Biochemist: The target is a LysM peptidoglycan-binding domain-containing protein from Micrococcales, or possibly one domain of it: MGYGIGLPADGPGDCAGPAELFIGTWDGKSITEMLRPENVVDMGPREFAEGEVDYDGQGRVATYTVAAGDVVGVIGERLCIYNGVMIANLNGHKGDEPIQPGEVLVINPEAVPGFEYEDPYG

The starting binder is a nanobody: EVQLVESGGGLVQPGGSLRLSCTTSTSSDIILITGWYRQAPGKQRELVASINRRGKLEYADSMKGRFTISRDNARNTVFLEMNNLTTEDTAVYYCNAPAVDDDLEFYPYWGQGTQVTVSS

Predicted structure:
């Protein structure tokens, strides 16, 4: 008996701990990692984060398909990701470039085979 | 903090083989990449091979086909299998592990190095 309608006290406001997206460089190579990926949990749709979450074959959150009106920071909050705005950078957006409805955002690079990071700034 | 212990270096004849090991200490730091670098006398330190958390491998072009990097997560150990060695492979080999600590600060940890000497 997993989740049900009367969720336990560890519902949407009770992330086990924050996950964090790391984007950096070592020896000319880009590093993209979801730190503490076990903490990435879908806490459920809410205003500004109504898109679809998809999982890999191991049950890890892999991608998020953007719904109209979604805001990347709120997507991060829905998924227990402390620095959720970095999801946009991971997916090739720079500065305040908006995410677009229907766009598939990679959330955990480890959960998406063949993902290649393209630094949006060059 | 992460401690790295290299082993497996030594003297070998041309055409021979060696296996280097790099064992990492248990730590709350998150290791992002583990790699092998080498430095021959009078030369700059150069990448030999690396393996990231997803298992993606990278080799310097000159080492492709002769060297193999692999990882044993159960033992916290990364290996470098070196085959068909020549005198040009003589160098100190360093294990390298860039990592992130609990405060999300980035530290590129290095081992002390292990000598590989290829000589008749």

Where do they meet?

Structural biologist: On target strands carrying E20, F22, W26, K29, I31, E33 and L35, along with D27 in a loop and E110 in a helix. The site mixes hydrophobic side chains with mostly acidic charges. Numbering is sequential along each chain, with no antibody scheme. All structures and binding changes here are computed predictions, not measurements.

Biochemist: Binder I33 in CDR1 touches target I31, while P98 and L104 in CDR3 touch target W26 and E20. Suppose I33R, P98L and L104F were present. Would it be a poorer binder?

Structural biologist: Yes, a far poorer one in the prediction, with no reliable placement on the target. A charge beside hydrophobic target I31 could be costly, but so could the added bulk.

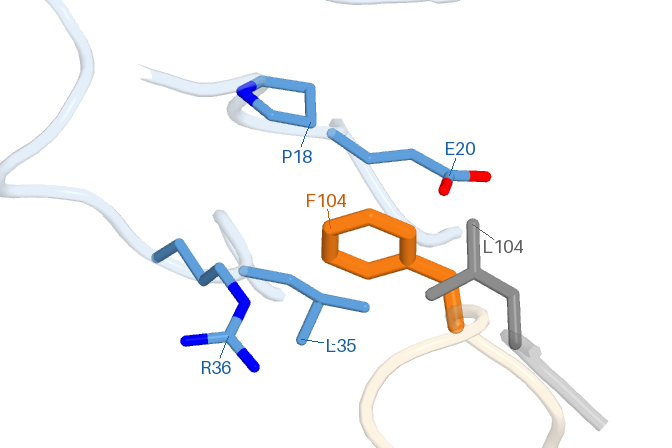
L104F near target E20, L35 and R36, with the old side chain gray, the new one orange and target residues blue. Here and below, any dashes link polar atoms that lie close in one sampled model; the discussion ignores those that don't recur across predictions.

Biochemist: Binder L32 lies against target F22, I31 and E33, and binder F106 against target F22 and W26. K56 in CDR2 has no steady partner. How would L32F, K56F and F106N change the interaction?

Structural biologist: They are predicted to weaken it greatly. No dependable pose emerges. Asparagine may be too polar for that aromatic patch, though its effect isn't isolated.

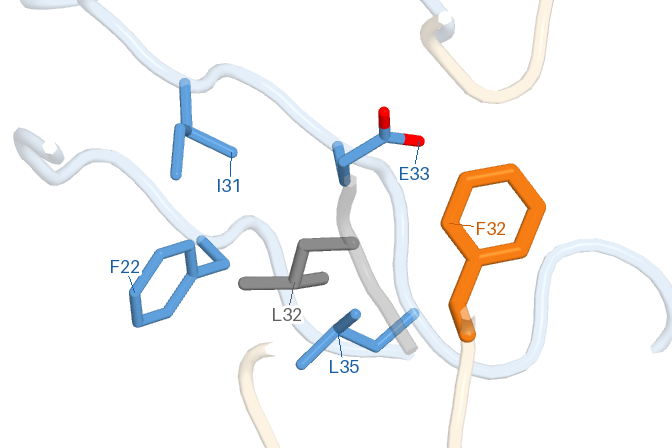
L32F laid onto the parent's pose, near target F22, I31 and E33.

Biochemist: Binder R53 forms a salt bridge with target E33, while binder I33 and V100 touch target I31 and F22. Explain what I33F, R53N and V100M do.

Structural biologist: They severely impair modelled binding and leave the arrangement uncertain. Two hydrophobic side chains grow at once, so crowding is one possibility.

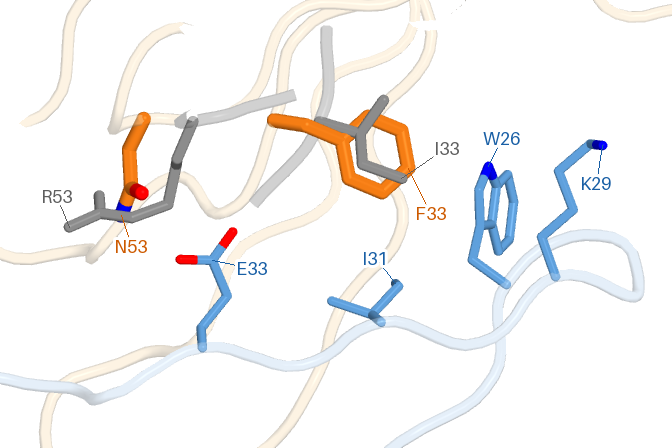
I33F and R53N with target W26, I31 and E33.

Biochemist: Binder R54 pairs with target E33, hydrogen-bonds to the target's T32 backbone and touches its P109 and E110. Binder N96 hydrogen-bonds to target W26, and binder L32 covers target F22, I31 and E33. With L32A, R54Y and N96D, is binding up, down or flat?

Structural biologist: Predicted to go sharply down, without a trustworthy pose. Alanine may give up packing, and aspartate adds negative charge facing an already acidic site.

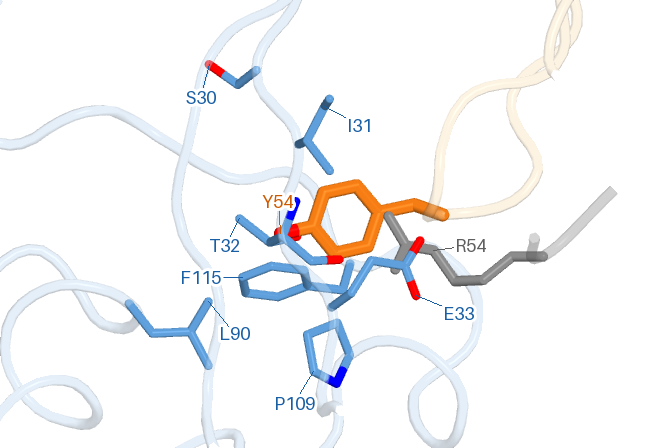
R54Y overlaid on the parent's pose, near target T32, E33 and P109.

Biochemist: Binder E58 in CDR2 only grazes target K29. Binder I33 meets target I31, and binder F106 target F22 and W26. What do I33L, E58R and F106M do to the strength of the complex?

Structural biologist: They strengthen the modelled complex, and this variant becomes the parent. Binder L33 reaches target W26 as well as I31, R58 rests against target K29, and M106 retains only target F22. Leucine's shape may fit better, and arginine may suit nearby target D27, but no swap can be credited alone.

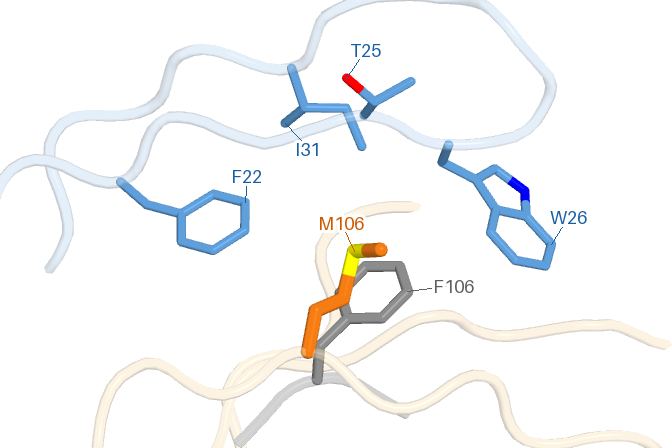
F106M beside target F22, W26 and I31.

Biochemist: In this parent, binder R54 makes a salt bridge to target E33 and touches target E110. How does R54H change affinity?

Structural biologist: It raises predicted affinity and is carried forward. H54 hydrogen-bonds to target E33 and packs against both glutamates. I infer that a compact polar ring fits here better than a long charged chain.

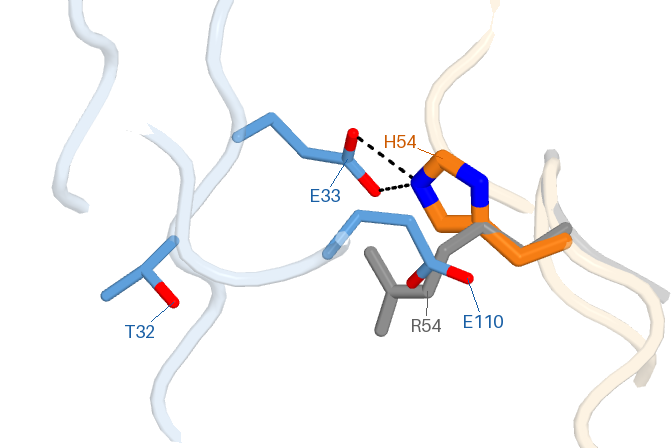
R54H with target T32, E33 and E110.

Biochemist: Binder M106 sits against target F22. Would M106R make a poorer binder?

Structural biologist: Yes, much poorer by prediction, and the nanobody can't be placed with confidence. The likely problem is a charged group where a hydrophobic one covered the aromatic ring.

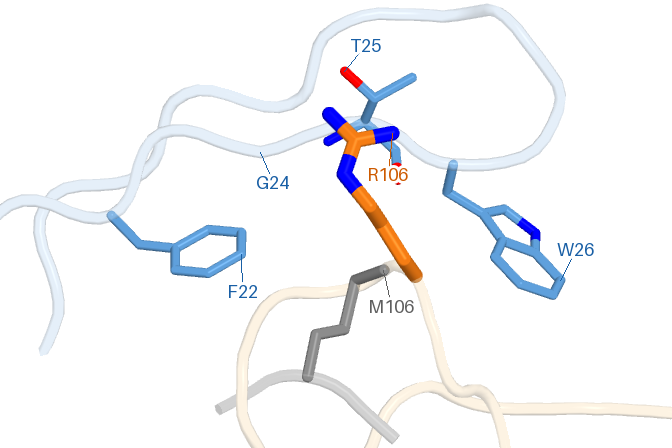
M106R laid onto the parent's pose, beside target F22, T25 and W26.

Biochemist: Binder V100 in CDR3 also touches target F22. How would V100Y change the interaction?

Structural biologist: It is expected to weaken it greatly. No convincing complex emerges. Pairing two aromatic rings sounds attractive, but there may be too little room for tyrosine.

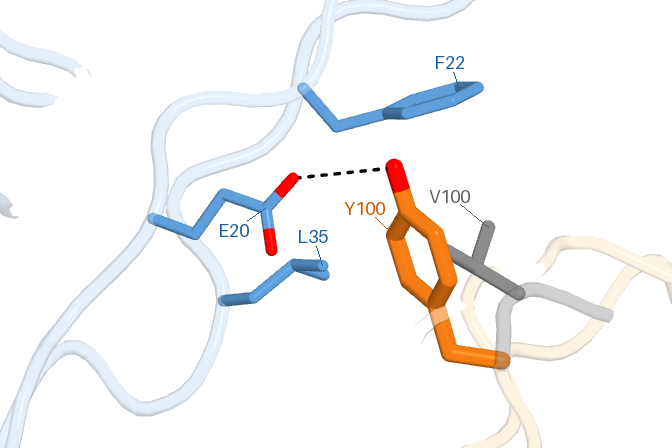
V100Y near target E20, F22 and L35.

Biochemist: Binder R58 now forms a salt bridge with target D27, while lying against the like-charged target K29. Binder L104 and M106 touch target E20 and F22. Explain the effect of R58H, L104V and M106V.

Structural biologist: They badly impair computed binding, leaving the geometry unresolved. Histidine would probably forfeit the salt bridge, and both valines may fall short of their partners.

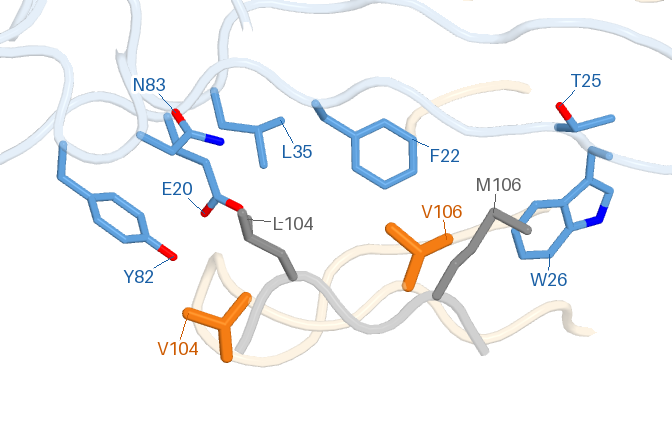
L104V and M106V with target E20, F22 and W26.

Biochemist: Binder L33 and P98 both contact target W26, and binder V100 contacts target F22. Up, down or flat for L33Y, P98M and V100S?

Structural biologist: Far down in the prediction, with no credible docking. Larger residues could crowd the tryptophan, while serine would offer target F22 less hydrophobic surface.

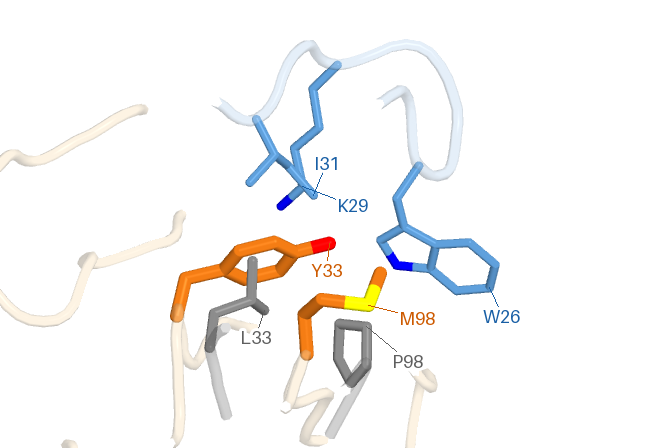
L33Y and P98M near target W26, K29 and I31.

Biochemist: Binder R53 pairs with target E33, binder N96 hydrogen-bonds to target W26, and binder V100 meets target F22. What do R53M, N96G and V100A do to the complex?

Structural biologist: They weaken it greatly, as modelled, and its contacts can't be read reliably. Glycine might loosen CDR3, and alanine might leave a gap.

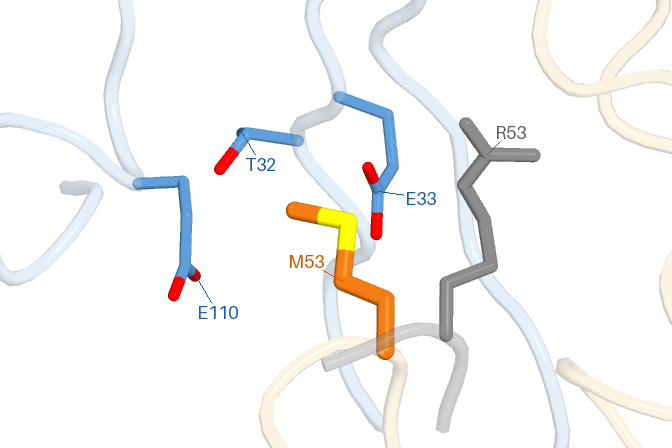
R53M overlaid on the parent's pose, near target T32, E33 and E110.

Biochemist: In CDR1, I30 touches target L35, and L32 touches target F22 and I31. Binder M106 shares that phenylalanine. How do I30F, L32K and M106V change affinity?

Structural biologist: They lower predicted affinity substantially, giving no clear binding mode. Lysine on a hydrophobic patch is a plausible cause, though either other swap could contribute.

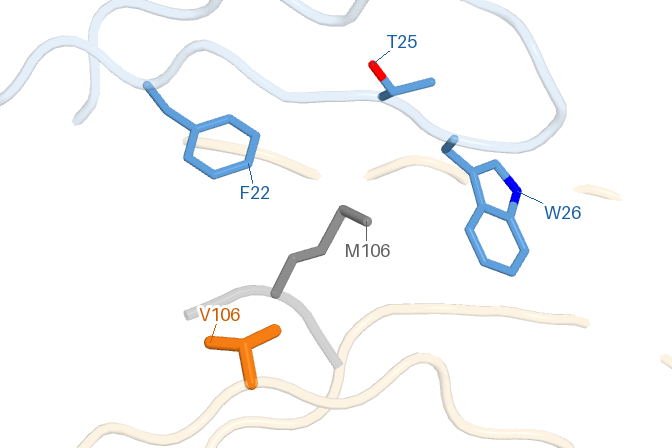
M106V laid onto the parent's pose, with target F22, T25 and W26.

Biochemist: Binder L33, P98 and P108 all lean on target W26. Suppose they became L33F, P98L and P108I. A poorer binder?

Structural biologist: Yes, a far poorer one computationally, with its placement in doubt. Extra bulk may overfill the space around the tryptophan, and losing both prolines could reshape CDR3.

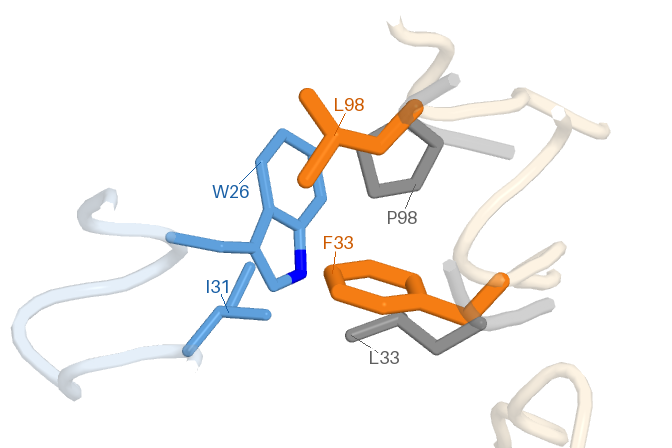
L33F and P98L beside target W26 and I31.

Biochemist: Binder L104 rests on target E20. How would L104I alone change the interaction?

Structural biologist: It would weaken it greatly, according to the prediction. There is no reliable pose, so contacts don't explain it. Since the residues are isomers, branching closer to the backbone may be what matters.

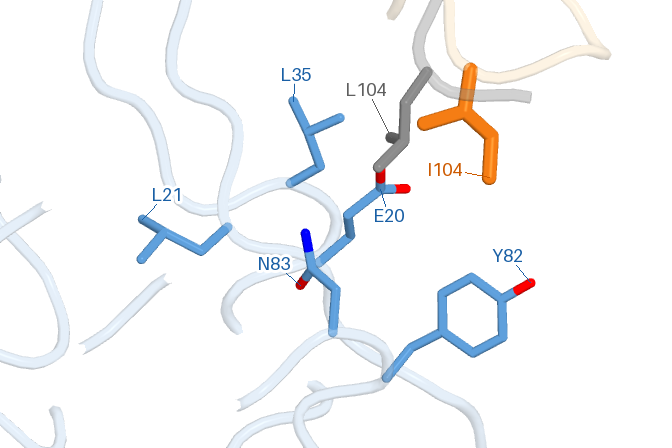
L104I near target E20, L35 and N83.

Biochemist: Binder R53 still has its salt bridge to target E33. Explain what R53Q does.

Structural biologist: It leaves predicted binding about unchanged, so the parent keeps arginine. Q53 has no steady target contact, while binder L32 regains contact with target E33. That salt bridge appears dispensable.

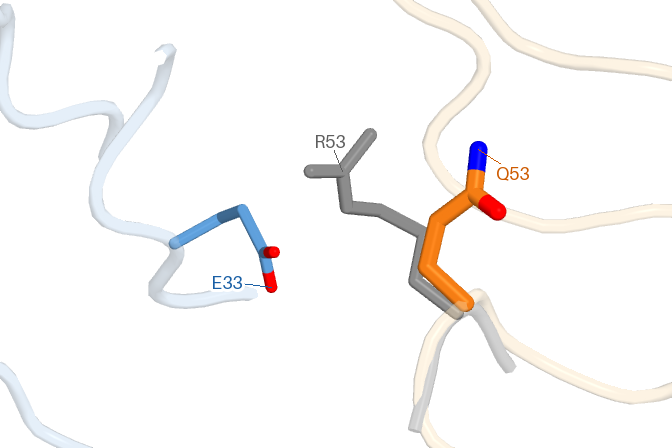
R53Q with target E33.

Biochemist: Take that same bridging arginine, binder P98 on target W26, and binder D103, which has no steady contact. Up, down or flat for R53K, P98V and D103V?

Structural biologist: Up in the prediction, and all three pass into the parent. K53 touches target E33 without a salt bridge, V98 stays on target W26, and V103 still lacks a steady partner. Binder L32 picks up target E33, while binder N96 loses its hydrogen bond and packing with target W26. Valine may fit well at 98, or removing an acidic residue may help near this acidic target. The contacts don't settle which swap matters.

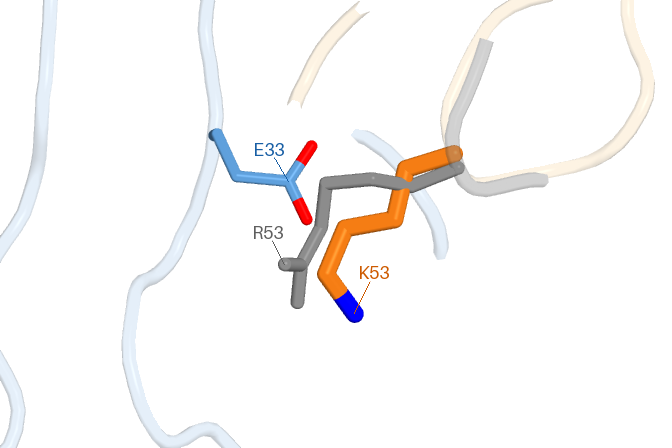
R53K with target E33.

Biochemist: Binder I30 touches target L35, binder L32 spans target F22, I31 and E33, and binder L33 meets target W26. What do I30L, L32R and L33F do to the strength of the complex?

Structural biologist: They greatly weaken the modelled complex, and the nanobody shifts. F33 contacts target W26 and I31, but L30 has no steady partner and R32 only brushes target F22, E33 and L35. Binder H54 loses target E33, and binder L104 loses target E20. Arginine may be dislodging CDR1 from the hydrophobic patch, though it wasn't changed alone.

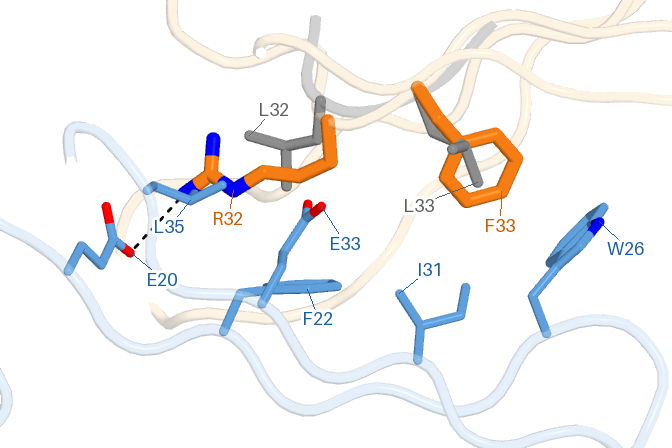
L32R and L33F, with the parent laid onto the new pose, near target F22, W26, I31 and E33.

Biochemist: Which design comes out best overall?

Structural biologist: The one carrying I33L, R53K, R54H, E58R, P98V, D103V and F106M. It is predicted to bind far better than the start, with moderate confidence in its interface. Its sequence is: EVQLVESGGGLVQPGGSLRLSCTTSTSSDIILLTGWYRQAPGKQRELVASINKHGKLRYADSMKGRFTISRDNARNTVFLEMNNLTTEDTAVYYCNAVAVDDVLEMYPYWGQGTQVTVSS

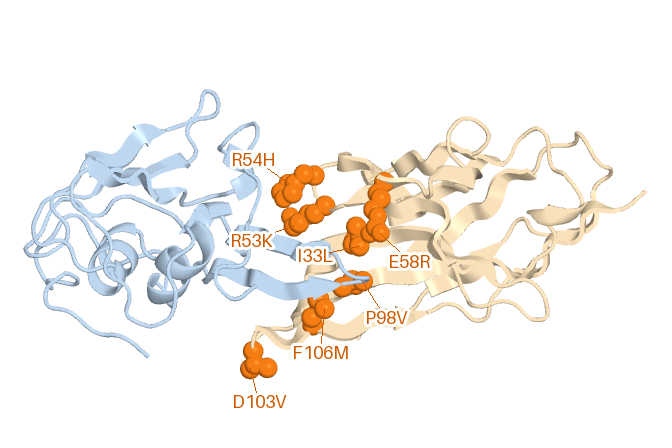
The whole final complex, with the target pale blue, the binder pale orange and side chains that differ from the start as orange spheres.

Biochemist: So what does this target want from a binder?

Structural biologist: The predictions favor closely fitted, mostly aliphatic side chains around its F22 and W26. Binder L32, V100 and M106 cover the phenylalanine, while binder L33, V98, P108 and framework W110 surround the tryptophan. Binder I30 and L104 extend the packing to target L35 and E20.

For polar contacts, they favor histidine at binder 54 against target E33. The best design also meets target D27 with a salt bridge from binder R58 and a hydrogen bond from framework Y37, which was never varied. Binder 53 is more forgiving, accepting arginine, glutamine or lysine.

The clearest things to avoid, from single swaps in the binder, are arginine at 106, tyrosine at 100 and even isoleucine at 104. Less certainly, because those swaps came in groups, the predictions disfavor positive charge at binder 32 or 33 and aromatic rings at either.